Side-chain choices in a minibinder for a MarR family regulator

The target is a bacterial transcriptional regulator of the MarR family. The site considered here is mostly helical, with a few loop residues, and mixes hydrophobic side chains with several arginines and lysines.

Target sequence: MDDESTHEPTLEDFALAISLLVRRIRADAPPELREFSWTQKAVLTRLEKEGAMTSADLARAERIKPQSMSSAIASLVTMGLIERHAHPTDGRQMLIKLSAKGTKLRRTTREAKHAWLAQAITRLNKQEQALLFKAGALIARMVEDERD

Starting binder, 91 residues: PPPPTPAQRRLRRLLRAMKRAIDREVEENPDPDTEDQGEYLKQQLAEIGKEDAGDPDIFGEDADDEDADEEDIALAALLFLIIQALMALLQ

Backbone model:
Amino acid sequence: MDDESTHEPTLEDFALAISLLVRRIRADAPPELREFSWTQKAVLTRLEKEGAMTSADLARAERIKPQSMSSAIASLVTMGLIERHAHPTDGRQMLIKLSAKGTKLRRTTREAKHAWLAQAITRLNKQEQALLFKAGALIARMVEDERD
Amino acid sequence: PPPPTPAQRRLRRLLRAMKRAIDREVEENPDPDTEDQGEYLKQQLAEIGKEDAGDPDIFGEDADDEDADEEDIALAALLFLIIQALMALLQ
């Protein structure tokens, strides 16, 4: 039954490769990033990408319960990484935005995490790079299709 | 309430298999960051179950007697790992 003479990549081989990639990228993450919960990281990333948002908008965008989002926001304010500002048209709401400290943290973190991947890609030949980027597009499509 | 569509049933099976894959990862790699990531992802999966699969209590005990087969489990594990990679790159 088991044929050791032929080894095509299995789903398990692919899963192992992705797992190794995740571990390698995490290894270059700045140590201070390990002090944040994943909810806190998601908030910082969303605010960097989309700018100021209400707590309700953040909870909806990240698919996180409002109570969990509130806790993460309070913690990030205490750390000085985000700020609350009065909503321009609804005085009962506060807009959440990155502080200057939060913006700097996000920029340096992103640069550190991407540096290894960018350099690793340059060590591949052009055919390998094209294959890798095509694989990335397929992966992105697979993730999008799970929501349909 | 109307019965779930075939697409909703498929999504429910996938979400439950993904939860099991997350729980296995946490069990096999018990550290605070892995546990926190697992809880974060399960929260998102539950919201997907409610909003997109029509099941407001998708990780409840009576939702589905049909266990995911080996292919569903492997697919869910693969999707979980891909999501972890995207989170590591983007967050």
């Amino acid at each position: 039954m088991d044929d050791e003479s032929t080894h095509e990549p299995t789903l398990e081989d692919f899963a192992l490769a992705i797992s190794l990639l995740v571990r390698r990228i995490r290894a270059d993450a700045p140590p201070e990033l390990r002090e944040f919960s994943w909810t806190q990281k998601a908030v910082l990333t969303r605010l960097e990408k989309e700018g100021a948002m209400t707590s309700a908008d953040l909870a909806r965008a990240e698919r996180i319960k409002p109570q969990s989002m509130s806790s993460a926001i309070a913690s990030l304010v205490t750390m000085g990484l985000i700020e609350r500002h009065a909503h321009p048209t609804d005085g009962r709401q506060m807009l959440i935005k990155l502080s200057a400290k939060g913006t700097k943290l996000r920029r340096t973190t992103r640069e550190a995490k991407h540096a290894w991947l960018a350099q690793a890609i340059t060590r591949l030949n052009k055919q390998e790079q094209a294959l890798l980027f095509k694989a990335g597009a397929l992966i992105a499509r697979m993730v999008e299709d799970e929501r349909d | 309430p109307p019965p779930p569509t075939p697409a909703q049933r498929r999504l429910r099976r996938l979400l439950r298999a993904m939860k099991r894959a997350i729980d296995r990862e946490v069990e096999e790699n018990p550290d605070p960051d892995t546990e926190d990531q697992g809880e974060y992802l399960k929260q998102q999966l539950a919201e997907i179950g409610k909003e997109d699969a029509g099941d407001p209590d998708i990780f409840g005990e009576d939702a589905d007697d049909e266990d995911a087969d080996e292919e569903d489990i492997a697919l869910a594990a693969l999707l979980f790992l891909i999501i972890q990679a995207l989170m590591a790159l983007l967050q």

Every structure and binding outcome below is a computed prediction, not an experimental measurement. Each variant is built on the running best and compared with it. At the outset that is the starting design, which cannot be placed reliably on the target.

For the binder in complex with the target, Gln84 to Tyr with Leu90 to Gln, both in helix 3, is predicted to reduce affinity. The pair adds an aromatic ring and removes an aliphatic side chain, but neither version has a trustworthy pose, so contacts cannot explain the result.

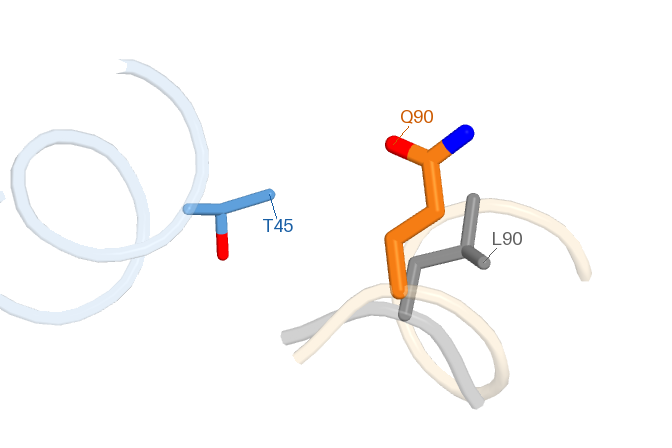
Binder Leu90 to Gln near target Thr45, with the old side chain gray, the new one orange and target residues blue. Dashes in these pictures mark polar contacts in a single prediction; the text goes by what most predictions agree on, which may be fewer bonds.

With Tyr40 to Ala and Gln44 to Phe in helix 2, predicted affinity declines from the running best. This effectively moves an aromatic ring one turn along the helix, and the binding geometry stays uncertain.

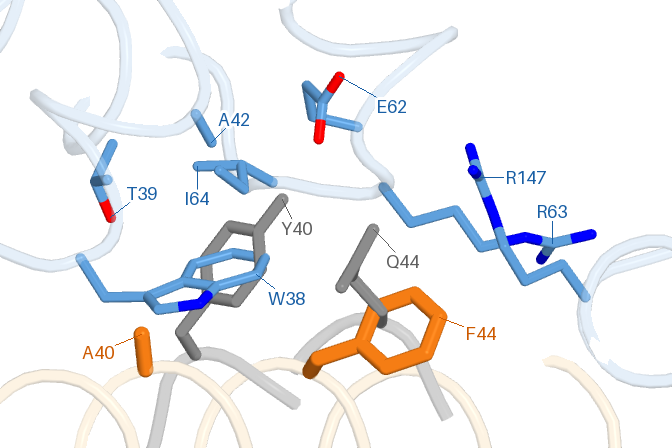
Tyr40 to Ala and Gln44 to Phe, with target Trp38, Thr39, Ala42, Glu62, Arg63 and Ile64.

According to the structural model, Leu14 to Asn in helix 1 plus Gln84 to Leu in helix 3 decreases binding. Asparagine suits a helix less well than leucine, but without a dependable complex that is only a possible cause.

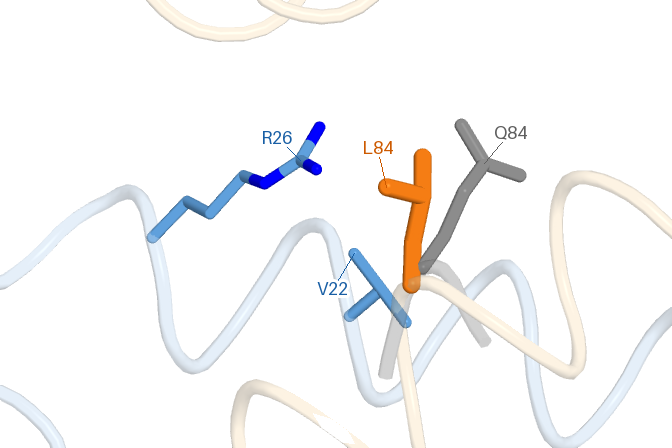
Gln84 to Leu, with target Val22 and Arg26.

Leu11 to Gln, Tyr40 to Lys and Leu90 to Lys, one in each binder helix, are together expected to lower affinity. All trade hydrophobic surface for polar or charged groups, and the docking remains unresolved.

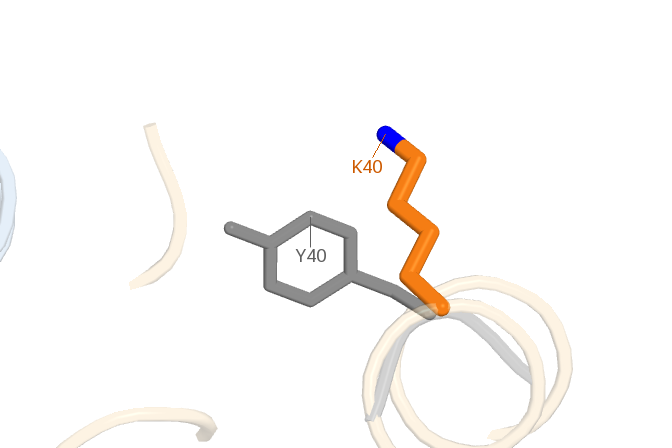
Tyr40 to Lys, with the old binder laid onto the new pose and no target residue close enough to draw.

In the presence of Gln43 to Asn in helix 2, and Leu78 to Ala and Leu81 to Met in helix 3, modelled binding appears diminished. Two side chains shorten and one becomes more flexible, but there are no reliable contacts to compare.

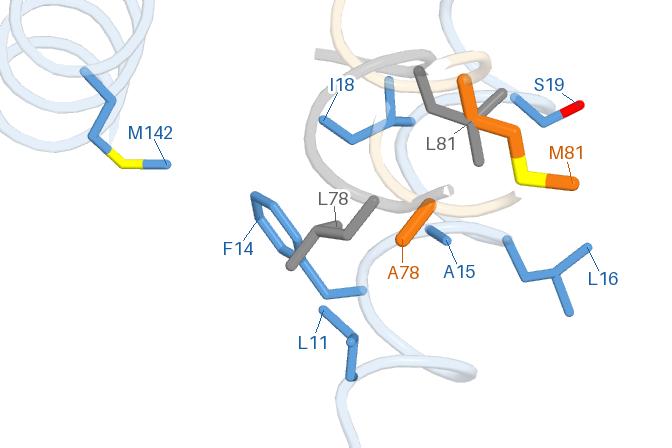
Leu81 to Met and Leu78 to Ala, with target Leu11, Phe14, Ala15, Ile18 and Ser19.

The variant combining Gln43 to Ile, Gln84 to Trp and, at the binder's C-terminus, Gln91 to Glu is predicted to be affinity-reducing. Replacing these amides with two hydrophobic groups and an acid still gives no credible placement.

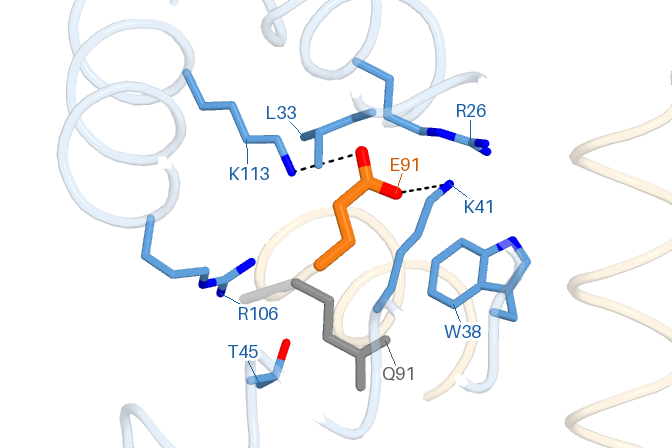
Gln91 to Glu, with target Trp38, Lys41, Thr45, Arg106 and Lys113.

For Gln43 to Lys with Leu89 to Phe, near the end of helix 3, computed affinity falls below the running best. Extra positive charge could be unwelcome at a basic site, though the pose is too uncertain to tell.

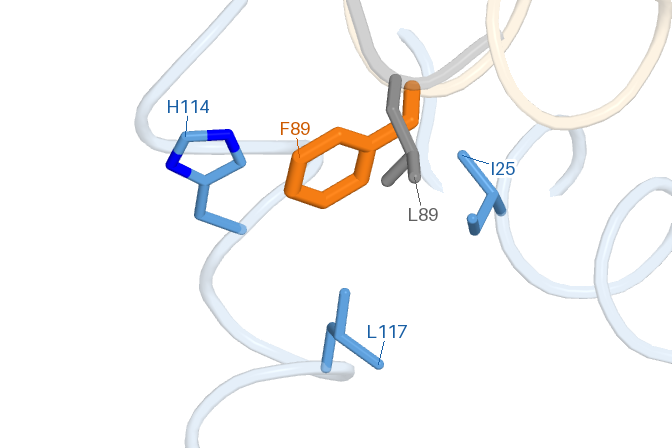
Leu89 to Phe, with target Ile25, His114 and Leu117.

According to the model, Leu75 to Ile in helix 3 plus Gln91 to Trp leaves binding about the same. With both poses in doubt, this says little about what either position tolerates. The starting design remains the running best.

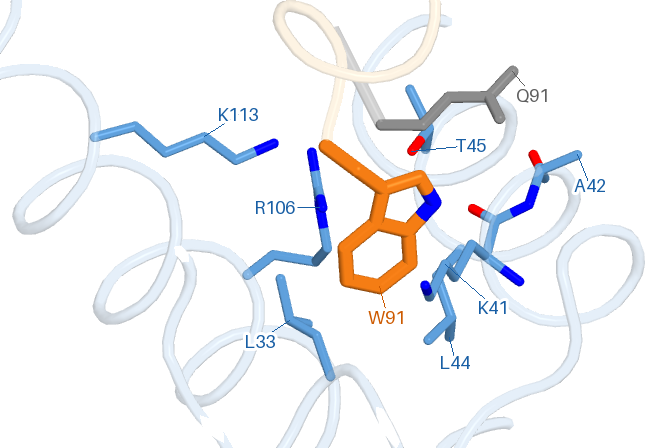
Gln91 to Trp, with target Lys41, Ala42, Thr45, Arg106 and Lys113.

Glu47 to Met and Asp52 to Glu, both in helix 2, are expected to raise affinity. A well-defined complex now emerges, in which binder Met47 rests against target Arg63 and Lys65 while Glu52 just grazes Arg63. Methionine plausibly suits the hydrocarbon stems of those long basic side chains. Both substitutions carry forward.

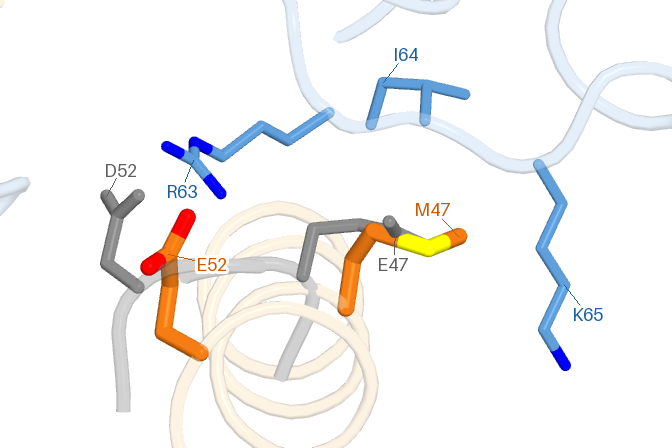
Glu47 to Met and Asp52 to Glu, with target Arg63, Ile64 and Lys65.

With Met47 back to Glu and Met87 to Pro in helix 3, modelled binding appears greatly diminished. The defined pose disappears, along with Met47's contacts with target Arg63 and Lys65 and Met87's with target Trp38. Proline also disrupts helices, so the reversion cannot be blamed alone.

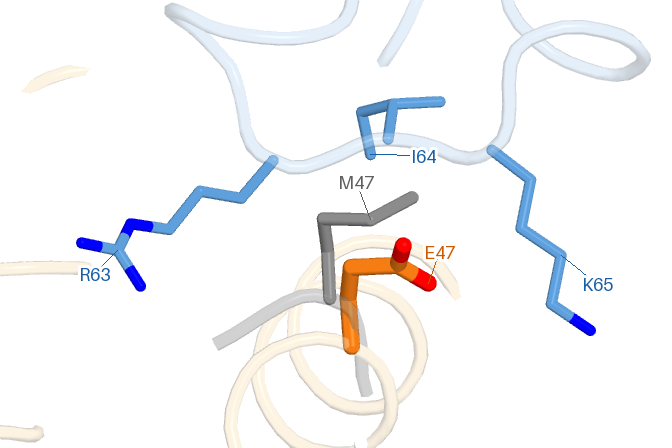
Met47 to Glu, with target Arg63, Ile64 and Lys65.

Asp36 to Glu with Gln43 to Phe, both in helix 2, is predicted to be a strongly affinity-reducing change, leaving no reliable pose. In the running best, Asp36 lies against target Ser37 and Trp38 and hydrogen-bonds to the Trp38 backbone. Gln43 touches target Ile64 and hydrogen-bonds to Ser68 and the Lys65 backbone. A phenyl ring cannot make those bonds, and glutamate may be too long to stand in for aspartate.

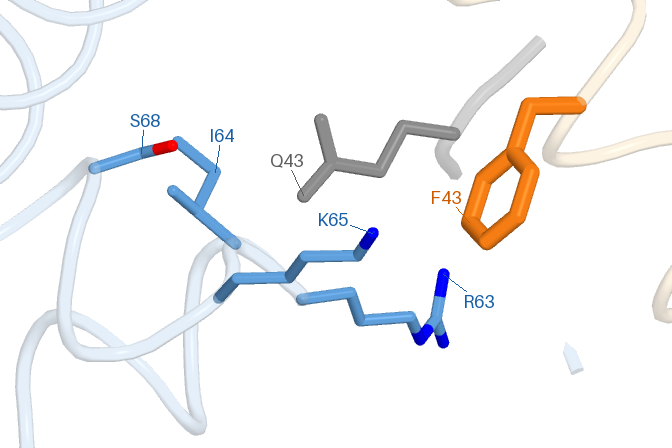
Gln43 to Phe, with target Arg63, Ile64, Lys65 and Ser68.

For Asp33 to Leu in helix 2 with Leu81 to Ala, predicted affinity drops far below the running best. Asp33 had hydrogen-bonded to target Trp38 and formed a salt bridge with Lys41, while Leu81 had covered target Ser19. Losing the carboxylate, the bulk or both could explain why the binder no longer docks convincingly.

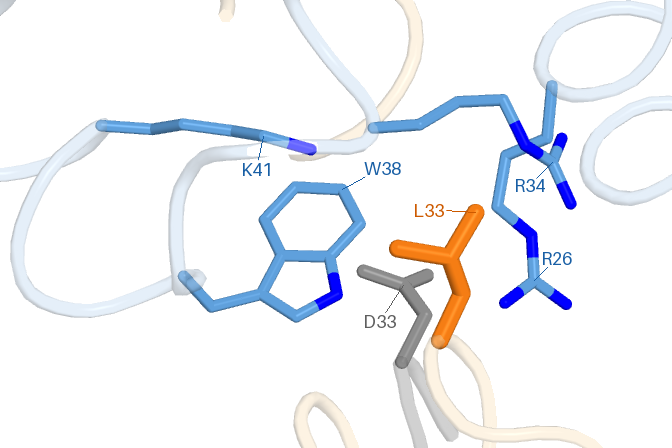
Asp33 to Leu, with target Arg26, Arg34, Trp38 and Lys41.

According to the structural model, Tyr40 to Phe in helix 2 increases binding. The ring stays nestled among target Trp38, Thr39, Ala42 and Ile64, giving up the hydroxyl's hydrogen bond to Glu62. In this largely nonpolar spot, that bond may not repay the cost of taking the hydroxyl out of water. This single substitution joins the running best.

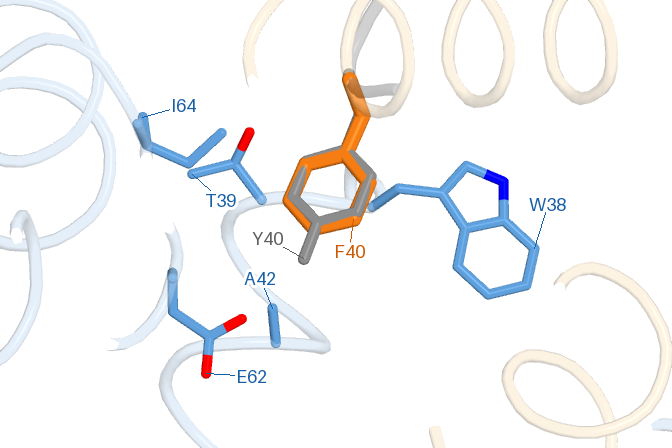
Tyr40 to Phe, with target Trp38, Thr39, Ala42, Glu62 and Ile64.

Thr34 to Asn in helix 2, with Leu81 to Trp and Gln84 to Arg in helix 3, is expected to raise affinity. Asn34 hydrogen-bonds to target Arg26, which threonine only brushed. Where Leu81 met target Ala15 and Ser19, tryptophan spreads across Ile18, Ser19, Val22 and Arg23, and binder Leu78 picks up Ala15. Arg84 keeps glutamine's contact with target Val22 but brings positive charge near Arg26, and binder Ala88 loses a backbone hydrogen bond to target Lys113. The broader ring is an appealing explanation, though it is not isolated. All three are kept.

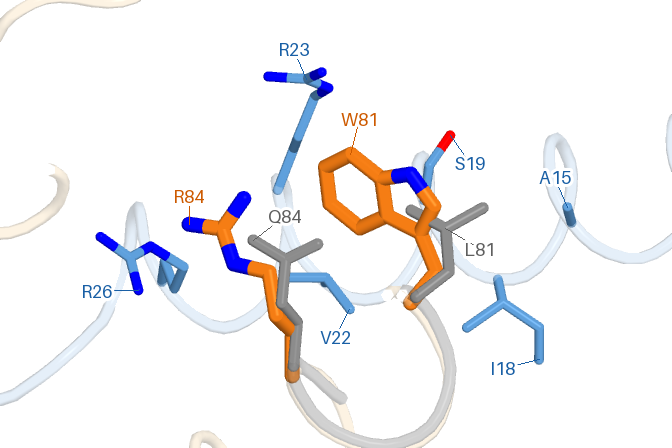
Leu81 to Trp and Gln84 to Arg, with target Ala15, Ile18, Ser19, Val22, Arg23 and Arg26.

In the presence of Leu75 to Asn and Leu89 to Tyr in helix 3, modelled binding appears diminished. Position 75 only skims target Leu11 either way. Leu89 sat against target Ile25, with backbone hydrogen bonds to Lys113 and His114, whereas tyrosine lies against His114 and Leu117 and hydrogen-bonds to His114. Binder Leu86, Ala88 and Gln91 gain contacts with target Val143, Lys113 and Lys41, respectively. These may not make up for leaving Ile25, or asparagine may weaken the helix.

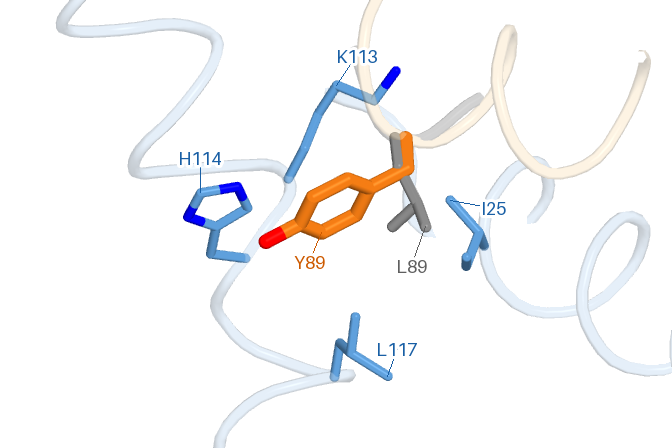
Leu89 to Tyr, with target Ile25, Lys113, His114 and Leu117.

The variant with Asp36 to Tyr, Gln43 to Phe and Leu78 to Tyr is predicted to reduce affinity sharply, and its placement becomes unreliable. Rings replace the side chains that hydrogen-bonded to the target backbone at Trp38 and Lys65, as well as the helix 3 leucine lying against target Phe14 and Ala15. Lost bonds and crowding are both plausible causes.

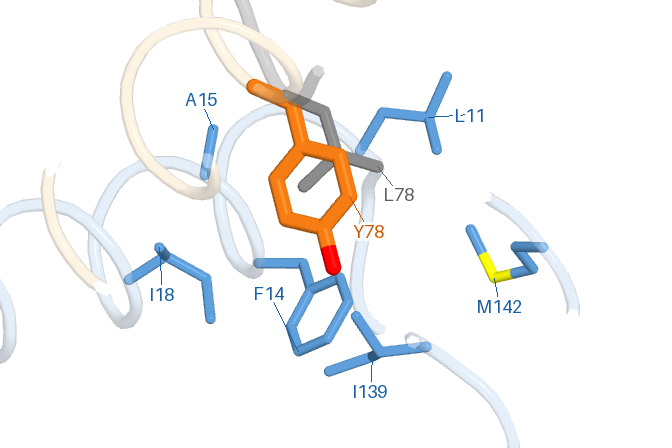
Leu78 to Tyr, with the variant laid onto the earlier design's pose near target Leu11, Phe14, Ala15 and Ile18.

With Asp33 to Glu, Gln43 to Phe and Met87 to Leu, computed affinity declines steeply and no clear pose survives. Asp33 had bridged target Arg26 and Lys41 and, like Met87, touched Trp38. Those two substitutions are conservative, so suspicion falls on Phe43, which is common to three large predicted losses but never appears alone.

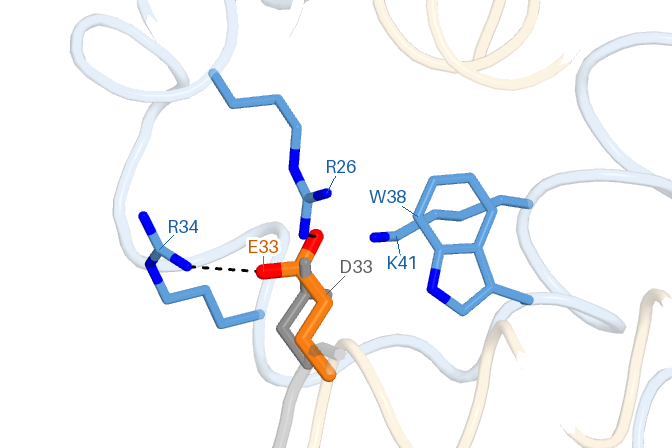
Asp33 to Glu, with target Arg26, Arg34, Trp38 and Lys41.

According to the model, Glu51 to Tyr in helix 2 plus Gln91 to Tyr greatly decreases binding, leaving the docking uncertain. Glu51 had formed a salt bridge with target Arg63, which tyrosine cannot replace. Gln91 had fitted against target Trp38, Ala42 and Thr45, its backbone bonded to Arg106, and a ring may be too bulky there.

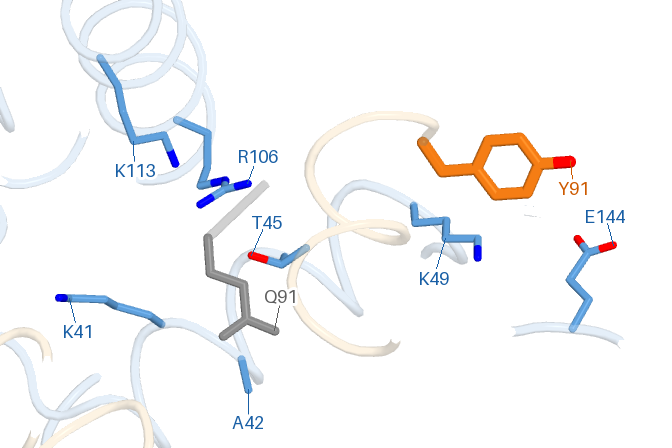
Gln91 to Tyr, with the variant laid onto the earlier design's pose near target Lys41, Ala42, Thr45 and Arg106.

Gln37 to Glu in helix 2 and Ala85 to Leu in helix 3 are expected to raise affinity. Glu37 turns a hydrogen bond with target Arg26 into a salt bridge while staying against Trp38. Alanine scarcely reached target Ile18 and Val22, but Leu85 settles against both and adds Leu21. Binder Asp33 and Asn34 lose their bonds to Arg26, and Leu89 its backbone bond to target Lys113. Because Arg26 largely swaps partners, the filled hydrophobic space may matter more, though the two effects are not separated. Both substitutions are kept.

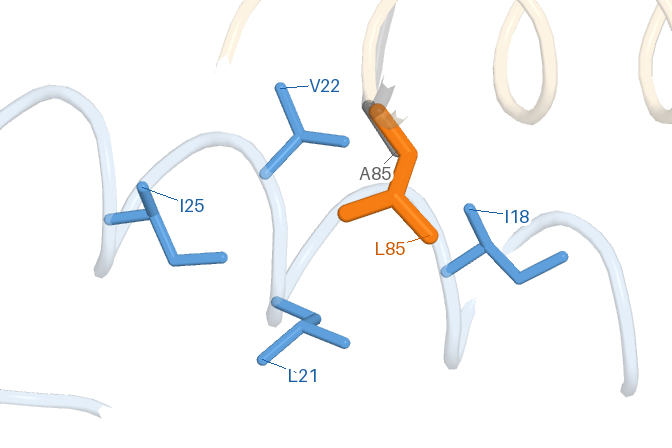
Ala85 to Leu, with target Ile18, Leu21, Val22 and Ile25.

That variant is the overall best, with a confidently modelled interface and far better predicted binding than the start. It carries Asn34, Glu37, Phe40, Met47, Glu52, Trp81, Arg84 and Leu85.

Final binder sequence: PPPPTPAQRRLRRLLRAMKRAIDREVEENPDPDNEDEGEFLKQQLAMIGKEEAGDPDIFGEDADDEDADEEDIALAALLFWIIRLLMALLQ

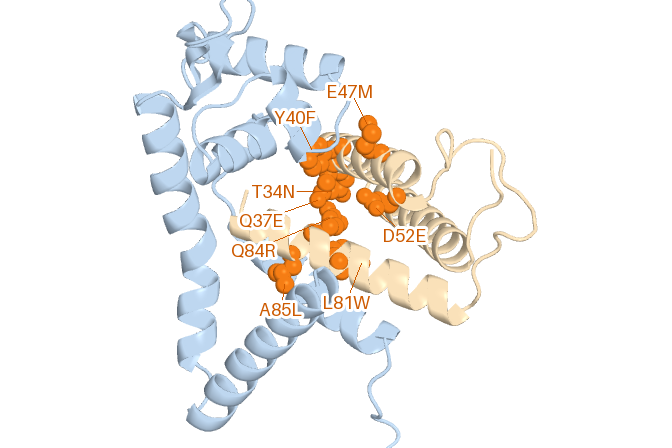
The whole final complex, with the target pale blue, the binder pale orange and side chains that differ from the start as orange spheres.

For this target, the predictions favor hydrophobic cover of the helix running from Phe14 to Ile25, supplied by binder Leu78, Trp81, Ile82, Leu85 and Leu89. They also favor a plain aromatic ring at binder position 40, between target Trp38 and Ile64, which is the only preference shown by a lone substitution. Methionines at binder positions 47 and 87 lie against target Arg63 and Trp38, respectively.

Around that core, the favored design sets acids against the target's arginines: binder Glu25 with Arg23, Glu37 with Arg26, and Glu51 and Glu52 with Arg63. It keeps short aspartates at binder positions 33 and 36 to hydrogen-bond with target Trp38, glutamines at 43 and 44 to bond with the target backbone at Lys65 and Glu62, and a terminal glutamine whose backbone meets target Arg106 and Lys113.

The predictions argue against bulky rings in place of the binder's polar contacts at 36, 43, 51 and 91, against shrinking its hydrophobic side chains at 78 and 81, and against proline within helix 3. Each of those warnings comes from combined substitutions, so its individual weight is uncertain.